Side-chain swaps in an antibody Fv against a Chloroflexota FeS cluster biogenesis protein

The target is an FeS cluster biogenesis domain-containing protein from Chloroflexota, possibly just one domain of it. The site is a mix of loops, strands and helix, with hydrophobic side chains interspersed among polar and acidic ones.

Target sequence: MKISDKAKQELLKIRTDRLKDPTKTLKIVTFPLWQGEGDFGIVIQEKFDTDVIIKDENGSELLSVDAHISETVEKAALDFIVVNNMPSFKIDIY

Starting Fv: VH: QVQLQESGPGLVKPSETLSLTCTVSGFSSSRYTDHWVRQAPGKGLEWLGLIKNDTNPKYNTPFTSRLTISVDTSKNQFSLKLSSVTAADTAVYYCARFDSQYDFHWGQGTLVTVSS VL: EIVLTQSPDFQSVTPKEKVTITCRASQSVHLVLHWYQQKPDQSPKLLIKHTSASDSGIPSRFSGSGSGTDFTLTINSLEAEDAATYYCQQIYGSTVTFGQGTKLEIK

Here is the predicted structure of the unmutated complex.
Amino acid sequence: MKISDKAKQELLKIRTDRLKDPTKTLKIVTFPLWQGEGDFGIVIQEKFDTDVIIKDENGSELLSVDAHISETVEKAALDFIVVNNMPSFKIDIY
Amino acid sequence: QVQLQESGPGLVKPSETLSLTCTVSGFSSSRYTDHWVRQAPGKGLEWLGLIKNDTNPKYNTPFTSRLTISVDTSKNQFSLKLSSVTAADTAVYYCARFDSQYDFHWGQGTLVTVSS
Amino acid sequence: EIVLTQSPDFQSVTPKEKVTITCRASQSVHLVLHWYQQKPDQSPKLLIKHTSASDSGIPSRFSGSGSGTDFTLTINSLEAEDAATYYCQQIYGSTVTFGQGTKLEIK
Repeated sequence: MKISDKAKQELLKIRTDRLKDPTKTLKIVTFPLWQGEGDFGIVIQEKFDTDVIIKDENGSELLSVDAHISETVEKAALDFIVVNNMPSFKIDIY
Repeated sequence: QVQLQESGPGLVKPSETLSLTCTVSGFSSSRYTDHWVRQAPGKGLEWLGLIKNDTNPKYNTPFTSRLTISVDTSKNQFSLKLSSVTAADTAVYYCARFDSQYDFHWGQGTLVTVSS
Repeated sequence: EIVLTQSPDFQSVTPKEKVTITCRASQSVHLVLHWYQQKPDQSPKLLIKHTSASDSGIPSRFSGSGSGTDFTLTINSLEAEDAATYYCQQIYGSTVTFGQGTKLEIK
């Protein structure tokens, strides 16, 4: 998965500000667990030992992915953009 | 461990409303979606729709005018109402819950016959 | 709506043979395709998640492959208990659809 520098910074900020429960992490999910726009979303969800971890250049965890969808997610790109004055993550498959 | 059980009338008259309830037990995850799927005798599986917790449902396109899916969280139940039924709606109806581990937990199914 | 078309609709098979079932999607579902087994009077049972990941407890003789629009379920050495109907399922986008099913019988 390719992750923009802006998306990396926002993920790390969310992890610091919103991840209070140590049993949970930021995870990429697909429909039906994701109901928003696009094929993928980022949610706070339970950790599993089989999760695939996506890290930044410094080894910091950015995201977790269920092993069953990791190959699909590897073909995706993640950005953080502003649409209609609303900041949001954008995930595209390429 | 997770159990889903369908309940409701097994016989419904044409033009009336088919109404089913699914009761869920043994489930502990906070993130899931609840689904209805049916199977006409000798036919394949047909997805009817879903609801995510208490949010707005999503319906398969042929059913958008006739189908209502709702939730009663106090009873750990979700429900199906299909209006204006015909013989073509005769099927085994399954409820199912999709969990955060990408598993469907299926009920045993209940046959609903639409007949005069 | 994404239509899934399975092939074959029916196959009579001998134990120990390799069986291949295909599923073709009317538009790309990337890797978001699942395979189910259903025996008579039973609920569907998940075999393969996201094209190729086996569900817990599934025998190693079951495998899945493919991407985009073309997918395959393979049973490498058929056992008698594998006689069932098999469905592909996509959950990509905003709807769920199933293939029409493939029935396997034992010769």

HC and LC mark the binder's heavy and light chains, each numbered sequentially rather than by an antibody scheme. All structures and binding effects here are computed, and it would take experiments to confirm them.

In the starting model, the HC loops gather around target F31, P32 and L33, while the LC meets target D39 and the helical stretch from H68 to T72. Each variant is built on the incumbent, meaning the best design so far, and compared with it.

According to the structural model, G to K at LC position 93 increases binding to the target. The glycine only grazes target F31, whereas the lysine forms a salt bridge with target D39. Elsewhere, HC K52 gains a hydrogen bond to the backbone of target L33, and LC V96 loses its packing against target F31. Giving the acidic loop residue a positive partner is the likely benefit. This variant becomes the incumbent.

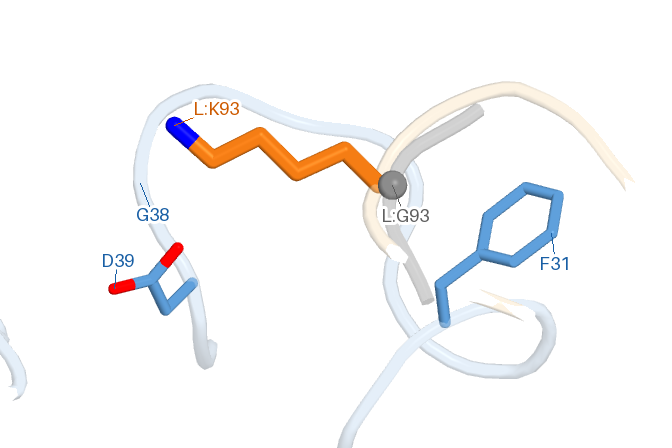
G to K at LC 93, with the old side chain in gray, the new one in orange, and target F31, G38 and D39 in blue. Dashes in these pictures mark polar contacts in a single prediction; the text follows the consensus of the predictions, so the two can differ.

Upon swapping R to F at HC position 31, the complex is predicted to form far less readily. The arginine lies against target L33, V43 and Q45 and hydrogen bonds to that glutamine. With phenylalanine, the model cannot place the binder reliably, so there are no new contacts to explain the drop. The incumbent stays.

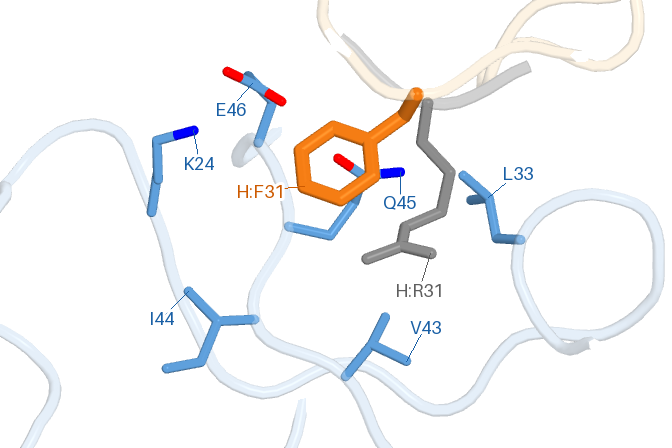
R to F at HC 31, near target L33, V43 and Q45.

Swapping S to N at LC position 54 together with Y to W at LC position 92 enhances predicted affinity. Neither residue at LC 54 makes lasting contact with the target. At LC 92, tyrosine touches and hydrogen bonds to target D39; tryptophan gives up that bond but spreads across target D39, F40, T72 and I93. The larger ring plausibly buries more hydrophobic surface, though neither swap is tested alone. Both carry forward.

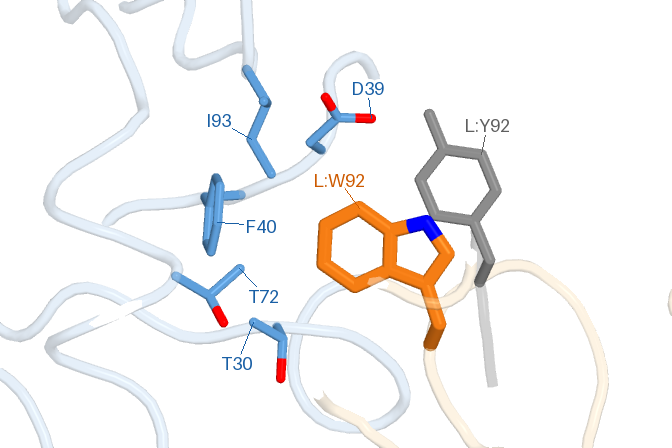
Y to W at LC 92, with target D39, F40, T72 and I93.

T to S at HC position 33 plus Q to N at HC position 101 leaves the Fv a weaker binder in the model. The serine still rests against target P32, as the threonine does. The glutamine's packing against target F48, however, gives way to glancing asparagine contacts with target F48, D66 and H68, while LC V96 regains target F31. Each swap removes a carbon, so a looser fit is plausible, but the blame can't be divided between them. Neither is kept.

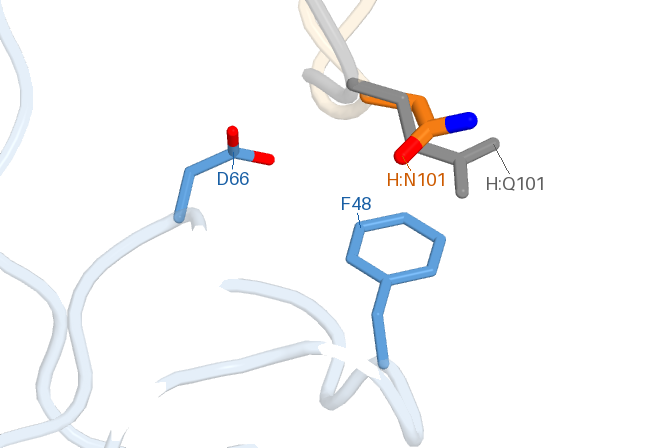
Q to N at HC 101, beside target F48 and D66.

Basically, S to W at HC position 100 pushes predicted binding sharply downward. The serine sits against target Q45, and the tryptophan variant yields no trustworthy bound arrangement. A reasonable inference is that this part of the third HC loop has no room for an indole ring. The incumbent keeps its serine.

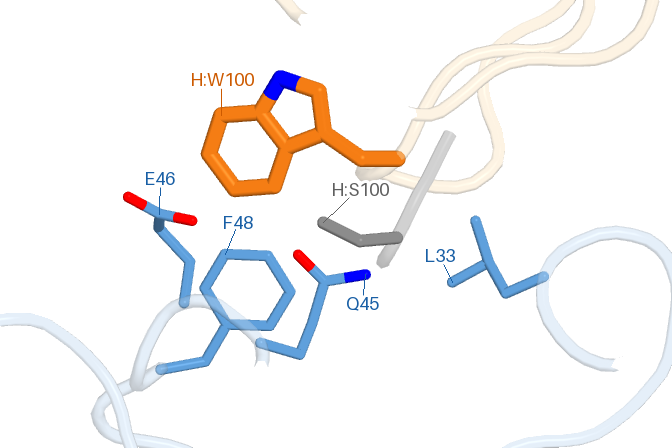
S to W at HC 100, among target L33, Q45, E46 and F48.

According to the model, T to L at HC position 33 greatly decreases binding. Threonine fits against target P32, but with leucine no dependable complex emerges. Proline is rigid, and a longer side chain pointing at it may hold the surrounding surfaces apart. The swap is dropped.

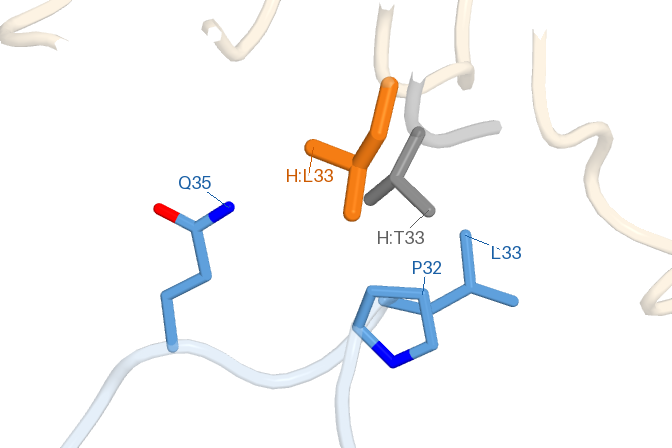
T to L at HC 33, with target P32, L33 and Q35.

After S to N at HC position 100, the complex is expected to form about as readily as before. Asparagine keeps the contact with target Q45, reaches target F48 and hydrogen bonds to target E46. Meanwhile, HC Y102 trades a hydrogen bond to target T30 for packing. The added contacts bring no clear gain, perhaps because polar groups must shed water to make them. The incumbent is unchanged.

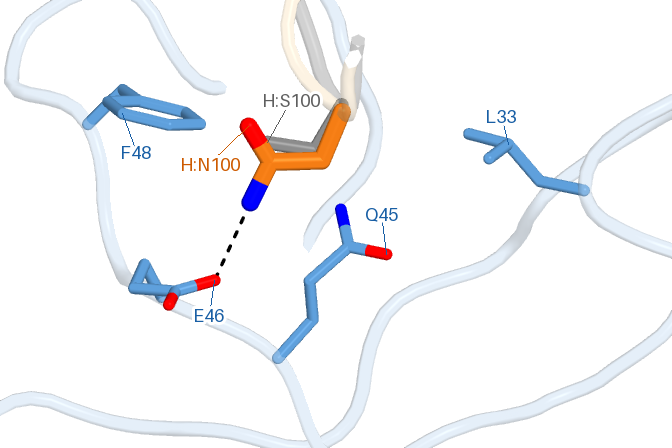
S to N at HC 100, alongside target Q45, E46 and F48.

The S to G swap at HC position 100 is roughly neutral for computed affinity. In place of serine's packing against target Q45, glycine only brushes target L33, Q45, F48 and D66. Taken with the asparagine and tryptophan results, this suggests the side chain contributes little so long as it isn't too bulky. Serine stays.

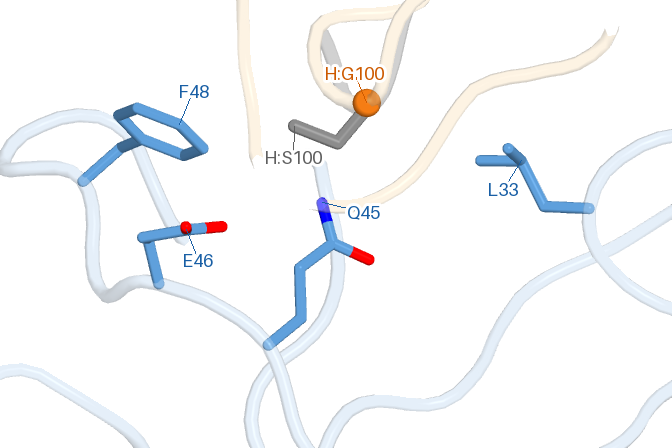
S to G at HC 100, near target L33, Q45 and F48.

S to P at LC position 94 makes the Fv a stronger predicted binder. Both residues merely skim target F31, so direct contact doesn't explain it. Next door, though, LC K93 now packs against target F31 and hydrogen bonds to the backbone of target G38, and HC Y102 exchanges a hydrogen bond to target T30 for packing. Proline restricts the backbone and may hold the third LC loop in a shape that presents the lysine better. This is the new incumbent.

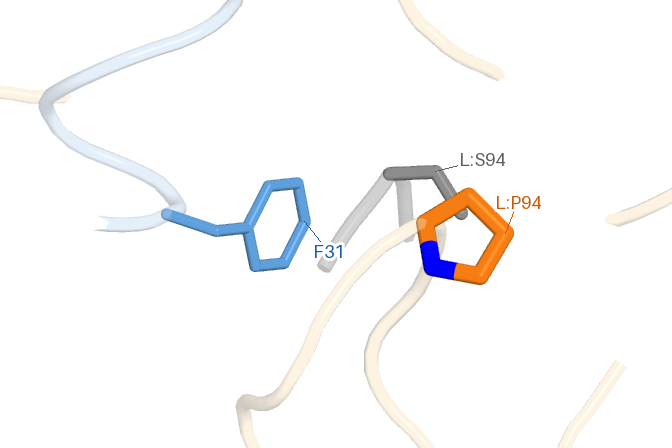
S to P at LC 94, beside target F31.

I to V at LC position 91 moves modelled binding essentially nowhere. Both side chains lie against target F31 and P32, and HC R31 picks up contact with target L33 in the variant. Valine keeps the branched, hydrophobic character, so isoleucine's extra carbon seems dispensable. With no clear gain, the incumbent retains isoleucine.

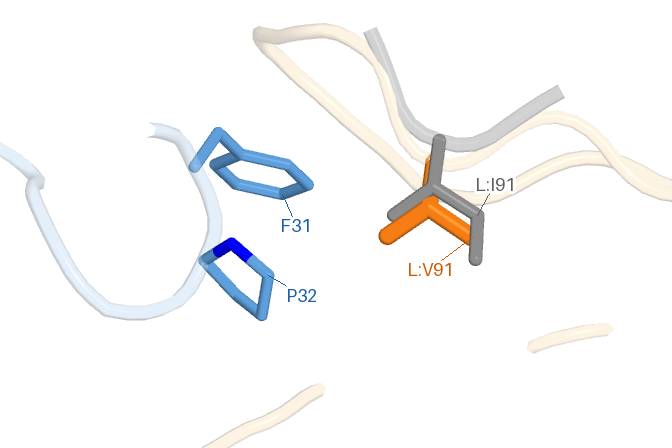
I to V at LC 91, with target F31 and P32.

In the structural model, Y to G at HC position 102 decreases binding. The tyrosine hydrogen bonds to the backbone of target T30 and nestles among target T30, L33, D66 and I69. Glycine manages only a faint touch on target H68, and a new contact between HC T33 and target L33 doesn't compensate. Removing the ring and its hydroxyl probably leaves a gap in the middle of the interface. Tyrosine stays.

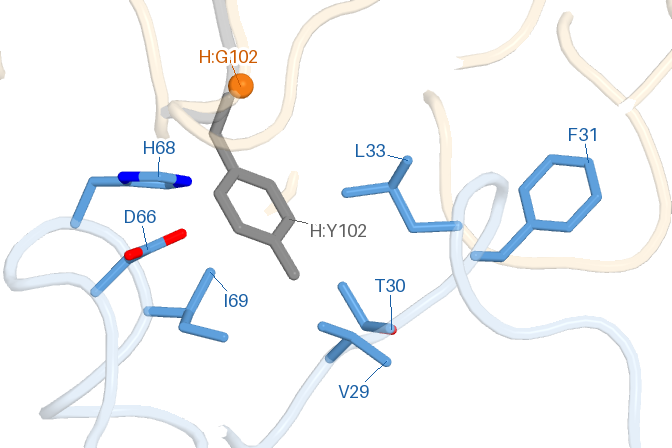
Y to G at HC 102, among target T30, L33, D66, H68 and I69.

When T to S at HC position 33 and Q to N at HC position 101 are made again, now with LC P94 present, the complex is predicted to form less readily. This time the serine only grazes target P32 and L33, where threonine packs against the proline. Asparagine keeps target F48, but the hydrogen bond from the HC 101 backbone to target H68 disappears, as does HC Y102's packing against target T30. The details differ, yet the shorter pair again appears to loosen the fit. Both swaps are discarded.

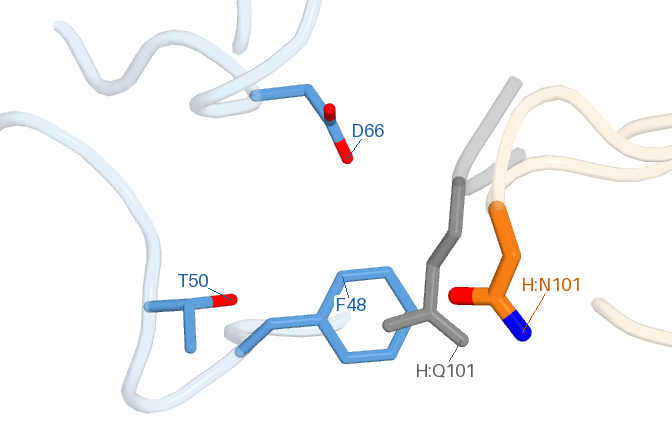
Q to N at HC 101, with target F48, T50 and D66.

Combining K to E at HC position 58 with Q to N at HC position 101 reduces predicted affinity. Glutamate contacts target Q35 just as lysine does, so the contacts show no obvious cost to the charge reversal. Asparagine again holds target F48, while the backbone hydrogen bond to target H68 and HC Y102's packing against target T30 are lost. HC N101 is common to all three losing pairs, which makes it a suspect, but it is never isolated. The incumbent stands.

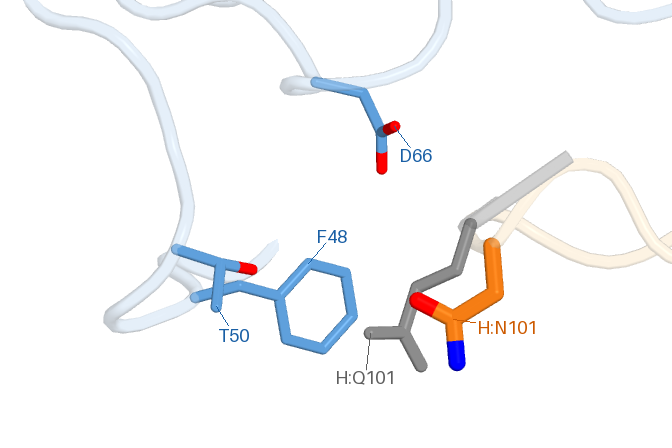
Q to N at HC 101, near target F48, T50 and D66.

R to F at HC position 31, repeated on the current incumbent, leaves the Fv a stronger binder in the model. Here the arginine contacts target V43 and Q45, hydrogen bonding to the latter. Phenylalanine forgoes that bond and covers target V29, L33, V43 and Q45, a largely hydrophobic patch that should suit an aromatic ring. The swap is carried forward.

The same swap fares far worse on the earlier incumbent, which lacks LC N54, W92 and P94. Those residues may steady the complex enough for the ring to settle in, but the contacts don't establish why the result reverses.

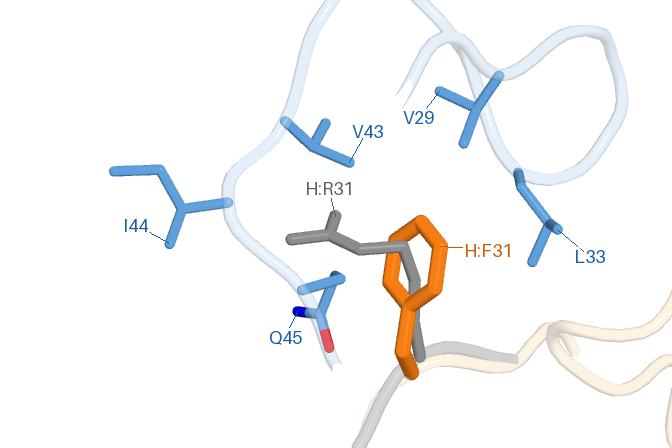
R to F at HC 31, with target V29, L33, V43 and Q45.

Basically, T to K at HC position 33 drives computed binding far downward. Threonine's contact with target P32 gives way to a complex the model can't place with any certainty. Burying a charge could be costly, but uncharged leucine also does badly here, so excess size is the simpler shared explanation. Threonine stays.

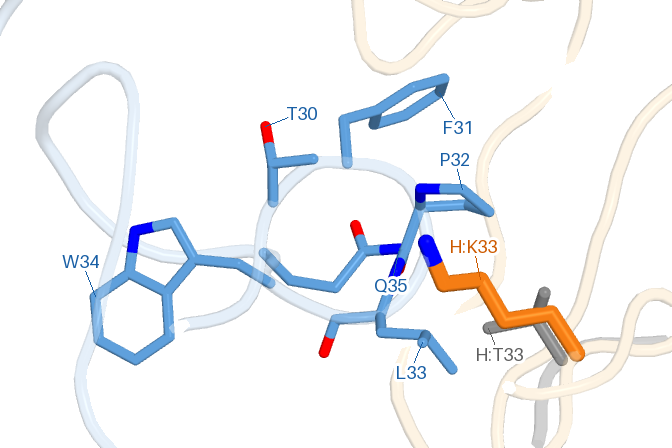
T to K at HC 33, with the variant laid onto the incumbent's pose near target F31, P32, L33 and Q35.

According to the model, F to W at HC position 98 decreases binding. Both rings lie against target P32 and L33, so the contacts don't account for the difference. Tryptophan reaches no new partner and may simply fit the space less well. The swap is not kept.

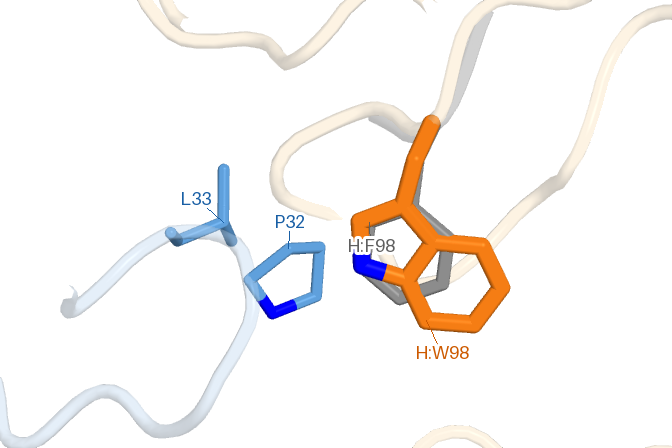
F to W at HC 98, beside target P32 and L33.

The best design overall carries R to F at HC 31 and four LC swaps: S to N at 54, Y to W at 92, G to K at 93 and S to P at 94. It is predicted to bind far better than the start, and its interface is modelled with confidence.

Its sequence: VH: QVQLQESGPGLVKPSETLSLTCTVSGFSSSFYTDHWVRQAPGKGLEWLGLIKNDTNPKYNTPFTSRLTISVDTSKNQFSLKLSSVTAADTAVYYCARFDSQYDFHWGQGTLVTVSS VL: EIVLTQSPDFQSVTPKEKVTITCRASQSVHLVLHWYQQKPDQSPKLLIKHTSANDSGIPSRFSGSGSGTDFTLTINSLEAEDAATYYCQQIWKPTVTFGQGTKLEIK

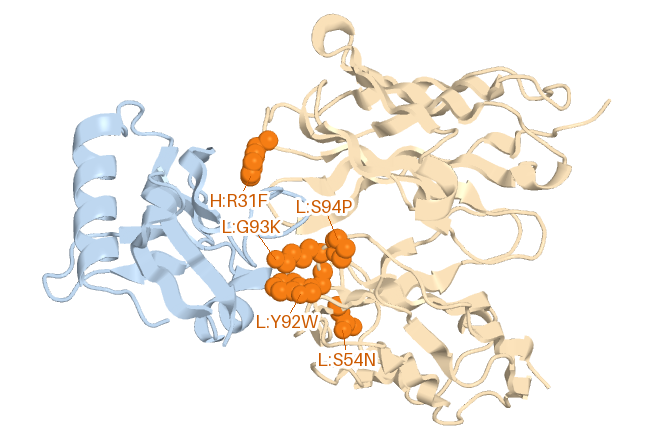
The whole final complex, with the target in pale blue, the binder in pale orange, and side chains that differ from the start as orange spheres.

For this target, the predictions favor a close fit around its loop from T30 to L33. That means a compact threonine at HC 33, phenylalanine at HC 98, tyrosine at HC 102 for both packing and a hydrogen bond to the target backbone, and isoleucine or valine at LC 91. Around target D39, they favor a positive lysine at LC 93 followed by proline, and probably a broad tryptophan at LC 92, although its gain is seen only together with LC N54. With that LC in place, phenylalanine at HC 31 suits the hydrophobic patch around target V29 and V43.

The predictions argue against long side chains at HC 33, tryptophan at HC 98 or 100, and stripping the ring from HC 102. Glutamine is the safer choice at HC 101, facing target F48, since every pair that shortens it does worse. At HC 100, glycine, serine and asparagine are expected to serve about equally well.